The target was a DUF721 domain-containing protein from a Chloroflexota bacterium, or possibly one domain of it, and the binder was a nanobody. Every structure and outcome here was computed, and none rests on a binding measurement.

Target sequence: MRSVGAALPKALTSLGIARRTREAQALWLWPQVVGEPVARETRALKLTGGTLLVTASSPALAHQLHLERGMLIARLNERIGVPAVREIRFRQSSA

Starting nanobody, numbered sequentially rather than by an antibody scheme: QVQLQESGGGLVQAGGSLRLSCAASGNIDSFDSMGWYRQAPGKEREFVAAIFSDGSTLYADSVKGRFTISRDNAKNTVYLQMNSLKPEDTAVYYCASNAPFYWGQGTQVTVSS

The two are predicted to dock like this:
């Protein structure tokens, strides 16, 4: 059992870390995917069951991002390497 | 409120090393992870590295093997050890937390050839 990508202790550790960090990667990659101006006005809060929860500072921004969510999901998943994000839900920040 | 303060940036020759520090203060017991982004002139901000509460780490491909992130929980401080630096590593480096997300003001790293 010495094939590449299988059964090696280091490979198994990397896969487990990659899965957990891949779910958390959406949170870390959100600013890069949306760009700095949007990143300053949004906050990715959690990824649960494939759904990324994001707050936005205004309803207009939330609506714009909702219209673009398919592209945002694709960009996030491309950088993660697997389809970790299946949906993004936008909420207005409670202020 | 959480404050994140970066330090340790500076000028270094290619092949050299720097260690960045990020001290967190305020209501910090809710963080899942801390890490670093960087932004080079004319480029978008990109993810560099993160460390999670269970000690696991995540690195961008461009820095794997050269950068090491670590955490001192007693000091609420995260470190980024940057070895084998290249001119392409020149950027403002931002410390950040996640879940919830906050970030600092940045520290300049300049790598001369």
């Amino acid at each position: 059992m010495r094939s590449v990508g299988a059964a090696l202790p280091k490979a198994l550790t990397s896969l487990g870390i990659a899965r957990r960090t891949r779910e958390a990667q959406a949170l870390w990659l959100w600013p890069q995917v949306v760009g700095e101006p949007v990143a300053r006005e949004t906050r990715a809060l959690k990824l649960t069951g494939g759904t990324l929860l994001v707050t936005a500072s205004s309803p207009a921004l939330a609506h714009q991002l909702h219209l673009e969510r398919g592209m945002l999901i694709a960009r996030l998943n491309e950088r993660i390497g697997v389809p970790a994000v299946r949906e993004i839900r936008f909420r207005q920040s409670s202020a | 409120q959480v404050q994140l303060q970066e330090s340790g940036g500076g000028l270094v020759q290619a092949g050299g090393s720097l260690r960045l520090s990020c001290a967190a203060s305020g209501n910090i017991d809710s963080f899942d992870s801390m890490g670093w982004y960087r932004q080079a002139p004319g480029k978008e901000r990109e993810f560099v590295a993160a460390i999670f509460s269970d000690g696991s780490t995540l690195y961008a491909d461009s820095v794997k093997g050269r950068f090491t992130i670590s955490r001192d929980n007693a000091k609420n401080t995260v470190y980024l050890q940057m070895n084998s630096l290249k001119p392409e590593d020149t950027a403002v480096y931002y410390c950040a937390s996640n879940a919830p997300f906050y970030w600092g003001q940045g520290t300049q790293v300049t790598v001369s050839s």

The site was mostly helical, running from target I17 to Q32, with E36, R40, R43 and A44 beyond. At the start, the target's W28 lay against binder S33, Y37, F47, A50, F52, A96 and N98, and its R20 formed a salt bridge with binder D54. Each variant was built on the working design, the best so far, and compared with it.

## A50N

A50N in CDR2 likely made a poorer binder than the starting design. The alanine had packed against target W28, and with asparagine no reliable complex emerged. A larger, polar group probably sat badly against that ring, so we kept alanine.

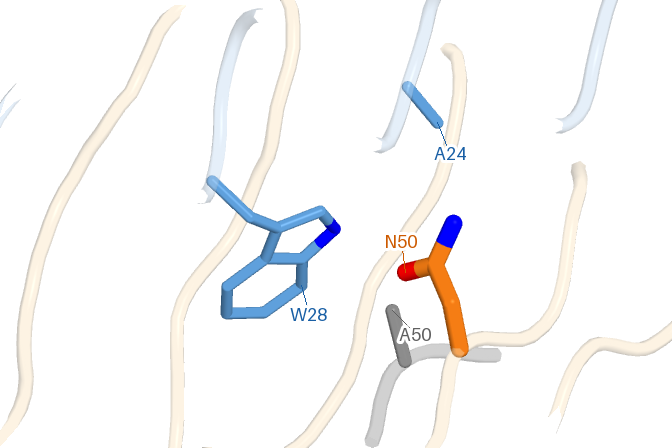
A50N beside target A24 and W28, with the old side chain gray, the new one orange and target residues blue, as in all the close-ups. The close-ups each come from a single predicted structure, whose polar contacts are dashed; the text goes by what most predictions agree on, which may be fewer bonds.

## A96K and N98P

The variant with A96K and N98P, both in CDR3, was predicted to gain a great deal of affinity. Both positions still touched target W28, and the proline also reached L27. Elsewhere, binder F101 met target R43, while binder E44 came near the like-charged target E36.

Lysine's long hydrocarbon stem and proline's ring may both suit this nonpolar patch, though we could not divide the credit. This became the working design.

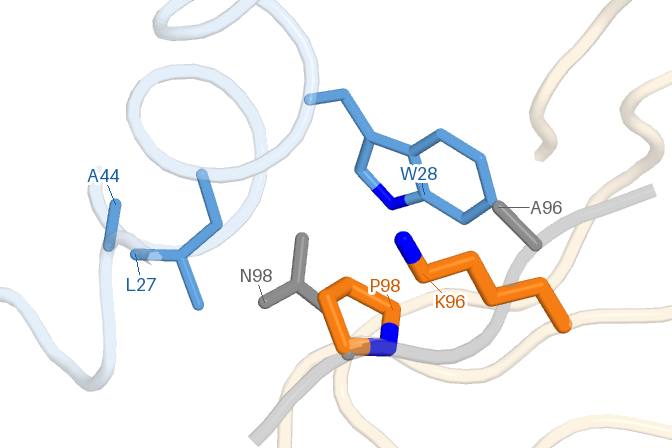
A96K and N98P with target L27, W28 and A44.

## S53W and P98D

With S53W and P98D, predicted binding worsened sharply. Binder S53 had only grazed target I17, R20 and T21, while P98 had rested on L27 and W28. The variant found no convincing placement. Trading proline's rigid ring for a charge may have unsettled CDR3, but the tryptophan could also have contributed. Neither was kept.

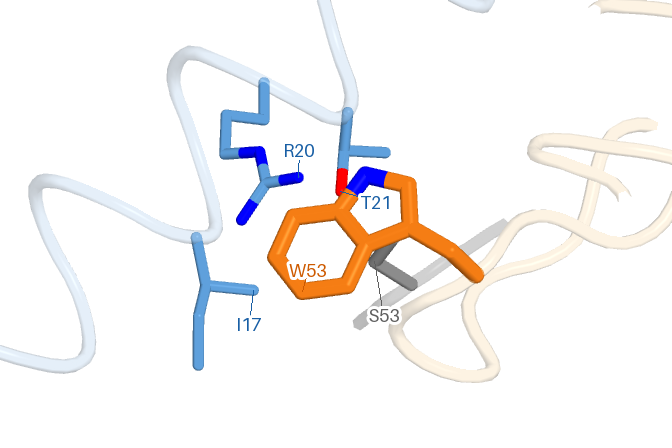
S53W with target I17, R20 and T21.

## G35L, F52W and D54H

Swapping in G35L, F52W and D54H left a much weaker binder in the prediction, with no dependable pose. Binder G35 had lain just beside target W28, F52 had covered T21, A24, Q25 and W28, and D54 had hydrogen-bonded to T21 through its backbone. All three replacements were larger, so crowding was plausible. The working design stood.

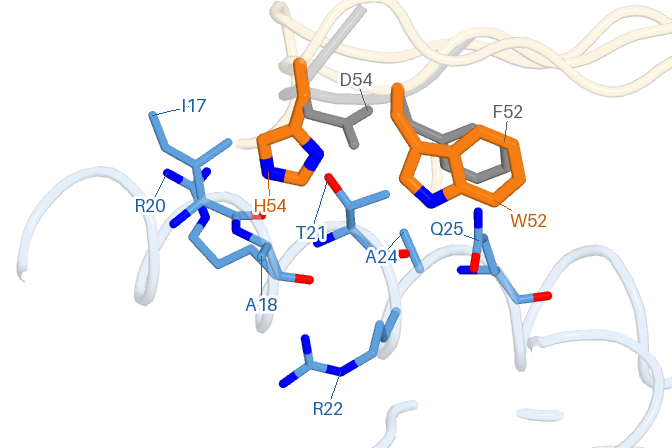
F52W and D54H laid onto the earlier pose, near target R20, T21, A24 and Q25.

## S53W, P98D and A99P

Under S53W, P98D and A99P, computed affinity moved upward. Where serine had hardly reached, binder W53 packed on target I17 and R20. D98 stayed against target L27 and made a backbone hydrogen bond to W28. P99 settled on target A24, whereas alanine had only brushed L27 and L45.

We had already seen the first two changes fare badly, so A99P made the difference in this combination. Perhaps it restored the loop stiffness lost with P98. All three were carried forward.

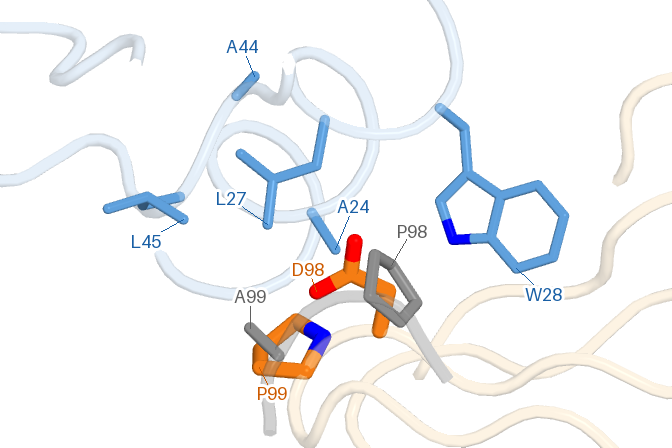
P98D and A99P with target A24, L27, W28, A44 and L45.

## G35Y, F52W and D98Q

Following G35Y, F52W and D98Q, the target was expected to be bound far worse. No trustworthy complex formed to replace binder F52's broad packing or D98's hydrogen bond. Larger rings at 35 and 52 may have crowded target W28, though no single change could be blamed. We kept the working design.

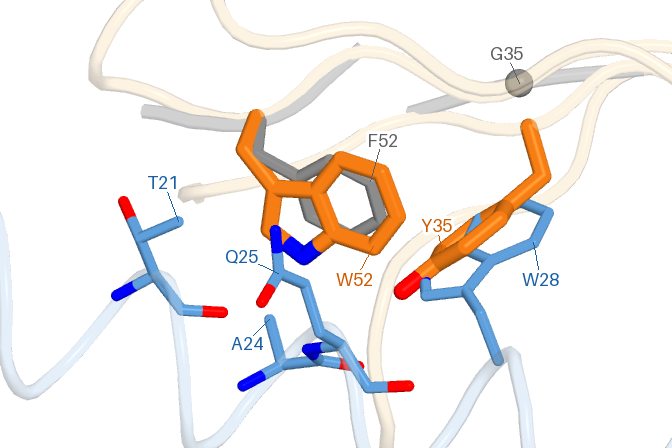
G35Y and F52W superimposed on the earlier pose, with target T21, A24, Q25 and W28.

## D32E and F52W

D32E with F52W likely gave a far poorer binder, whose position on the target was uncertain. Binder D32 had formed a salt bridge with target R20, and glutamate preserved the charge but lengthened the reach. F52W had now appeared in three heavy losses, which made it suspect, although it was never tested alone. Both changes were dropped.

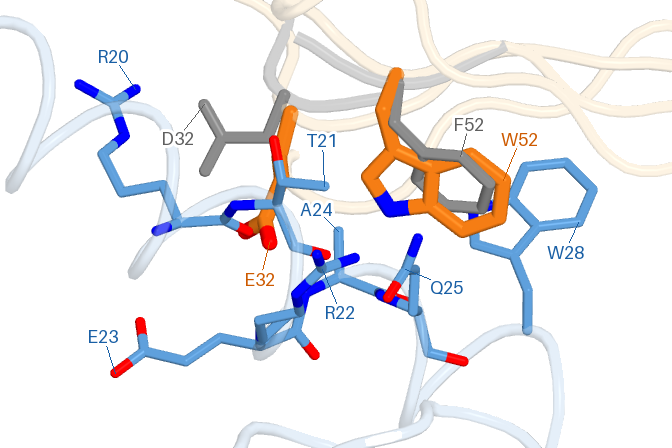
D32E and F52W laid onto the earlier pose, along target R20 to Q25 and W28.

## F52T

The F52T variant was predicted to lose much of its affinity, and it had no credible pose. Binder F52 had spanned the helix face from target T21 to W28, a surface that a short, polar threonine presumably could not cover. Together with the tryptophan variants, this suggested a fit specific to phenylalanine, which stayed.

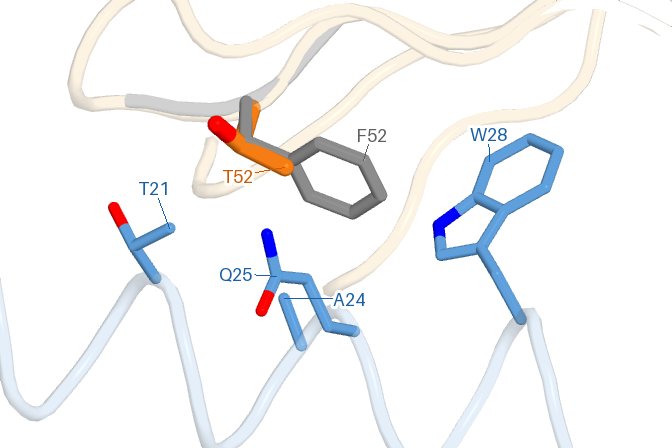
F52T placed on the earlier pose, with target T21, A24, Q25 and W28.

## S30V and S33L

With S30V and S33L in CDR1, modelled binding worsened greatly, and the complex could not be placed with confidence. Binder S30 had barely reached target R20, but S33 had both packed on and hydrogen-bonded to W28. Leucine added bulk and removed the hydroxyl, making it the likelier culprit. Both serines were retained.

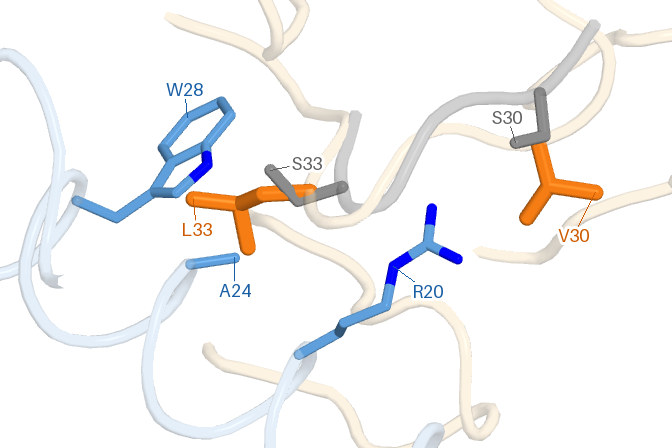
S30V and S33L overlaid on the earlier pose, with target R20, A24 and W28.

## S33F

Swapping in S33F alone was expected to leave a far weaker binder, again without a reliable pose. Like leucine, phenylalanine could not supply serine's hydrogen bond to target W28, and it needed more room. We inferred that this position preferred something small and polar, and serine remained.

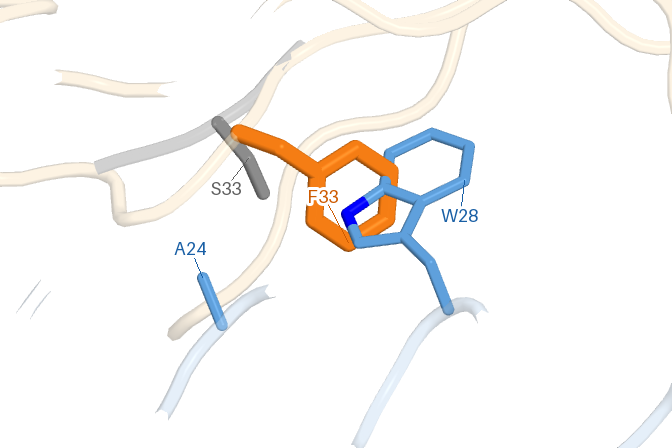
S33F laid onto the earlier pose, beside target A24 and W28.

## W53Y

Under W53Y, predicted affinity rose. Tyrosine kept the tryptophan's packing on target I17 and R20 and added a hydrogen bond to R20. A ring carrying a hydroxyl probably suited arginine, with its nonpolar stem and polar tip. This became the working design.

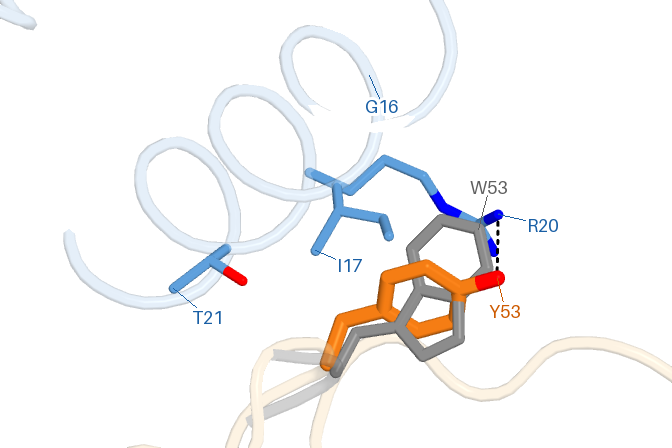
W53Y with target G16, I17, R20 and T21.

## S30D, L58T and F101Q

Following S30D, L58T and F101Q, the target was predicted to be bound much less well. Binder S30 had by now been hydrogen-bonding to target R20, and L58 had packed on target L29. Neither replacement held a steady contact, even though aspartate might seem a natural partner for arginine. Q101 still lay against target R43, as phenylalanine had. The lost contacts may explain the decline, and none of the changes was kept.

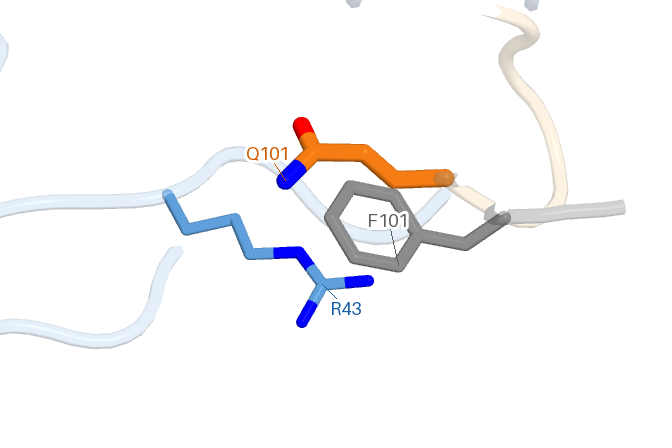
F101Q with target R43.

## D98E

D98E likely made a poorer binder than the working design. Glutamate kept the backbone hydrogen bond to target W28 and added packing on L27, so the contacts did not explain the loss. Aspartate stayed.

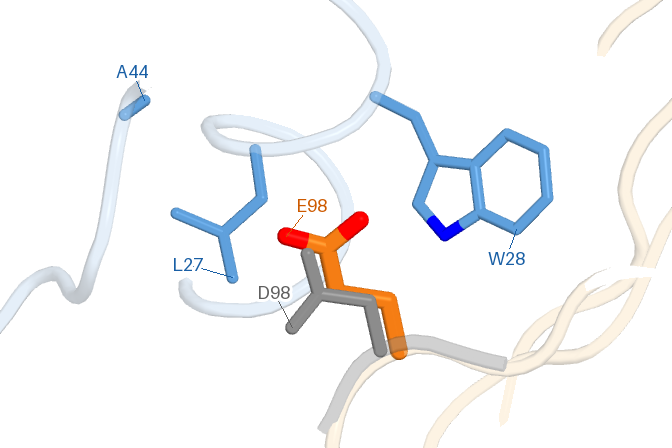
D98E with target L27, W28 and A44.

## D98A

The D98A variant was computed to lose affinity. Alanine only skimmed target A24 and W28, and the backbone hydrogen bond disappeared. Binder P99 left target A24, while F101 moved from target R43 to L27. That suggested aspartate helped position the surrounding loop, and we retained it.

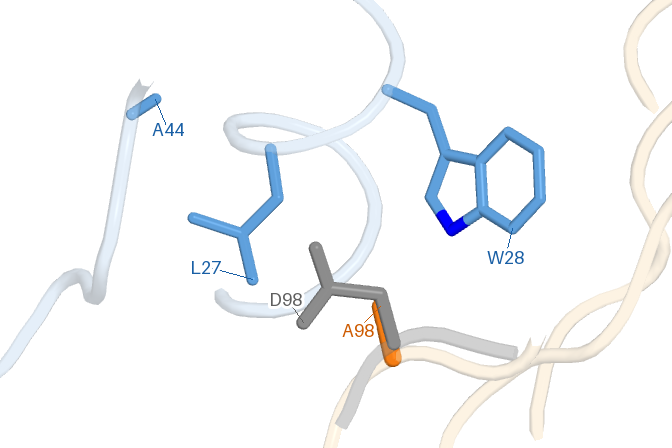
D98A with target L27, W28 and A44.

## L58M, K96T and S97Y

With L58M, K96T and S97Y, predicted binding fell steeply, and no pose was convincing. Binder L58 had packed on target L29 and K96 on W28, which S97 had scarcely touched. Shortening the lysine or inserting a bulky tyrosine could have disturbed the fit around W28, but the effects were inseparable. The working design was unchanged.

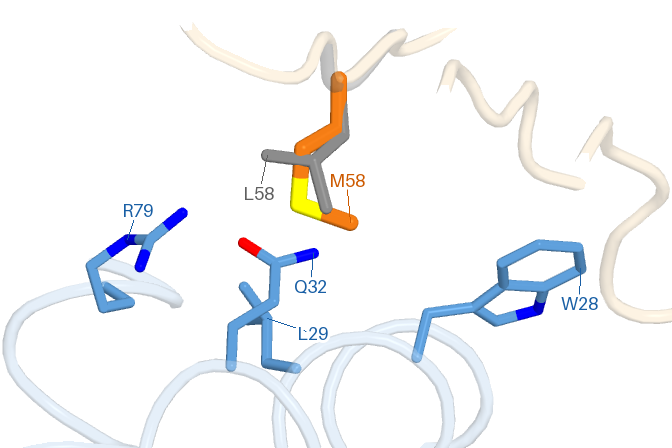
L58M superimposed on the earlier pose, with target W28, L29, Q32 and R79.

## D98G

Swapping in D98G left a weaker binder in the model. The backbone hydrogen bond to target W28 survived, binder P99 gained contact with target L27, and F101 with L27 and W28. However, binder D32 lost its packing on target R20, and S33 and D54 lost their hydrogen bonds to target W28 and T21.

Since glycine and glutamate both kept the backbone bond, that bond alone could not explain aspartate's advantage. Its particular shape may have helped seat the loop, and it stayed.

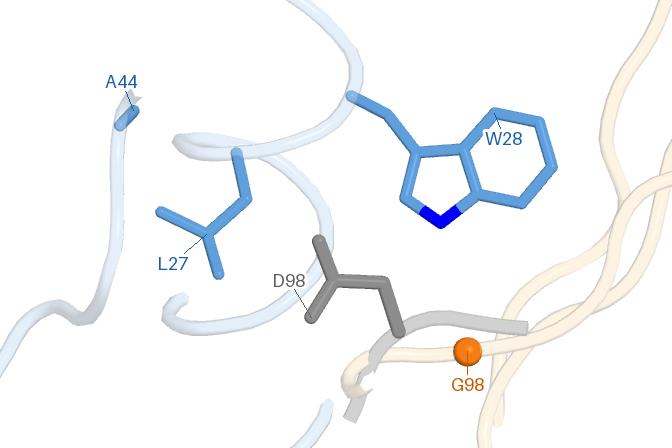
D98G with target L27, W28 and A44.

## The design and the site

The best design overall was the W53Y variant, carrying S53Y, A96K, N98D and A99P relative to the start. It was predicted to bind far better than the starting nanobody, with a confidently modelled interface.

Final sequence: QVQLQESGGGLVQAGGSLRLSCAASGNIDSFDSMGWYRQAPGKEREFVAAIFYDGSTLYADSVKGRFTISRDNAKNTVYLQMNSLKPEDTAVYYCKSDPPFYWGQGTQVTVSS

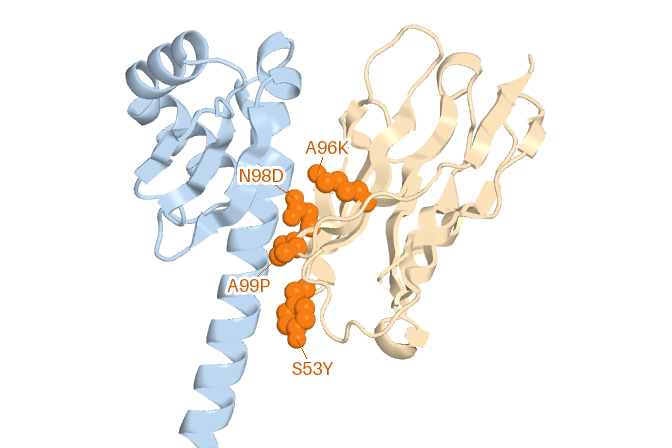
The whole final complex, with the target pale blue, the binder pale orange and side chains that differ from the start as orange spheres.

The predictions favored a close fit around target W28, with a small polar serine at binder 33, alanine at 50 and phenylalanine at 52, alongside Y37, F47 and K96. At target R20, they favored an aromatic, hydrogen-bonding tyrosine at binder 53, accompanied by S30 and the salt-bridging D32. In CDR3, they favored aspartate at 98 paired with proline at 99, which rested on target A24. Binder D54, S56, L58 and F101 completed the interface at target T21, Q25, L29 and R43, with binder E44 pairing with target R40.

The predictions argued against bulk at binder 33, asparagine at 50, threonine at 52, and glutamate, alanine or glycine in place of D98. Large residues at 35 and tryptophan at 52 also looked unfavorable, although we saw those only in combination with other changes.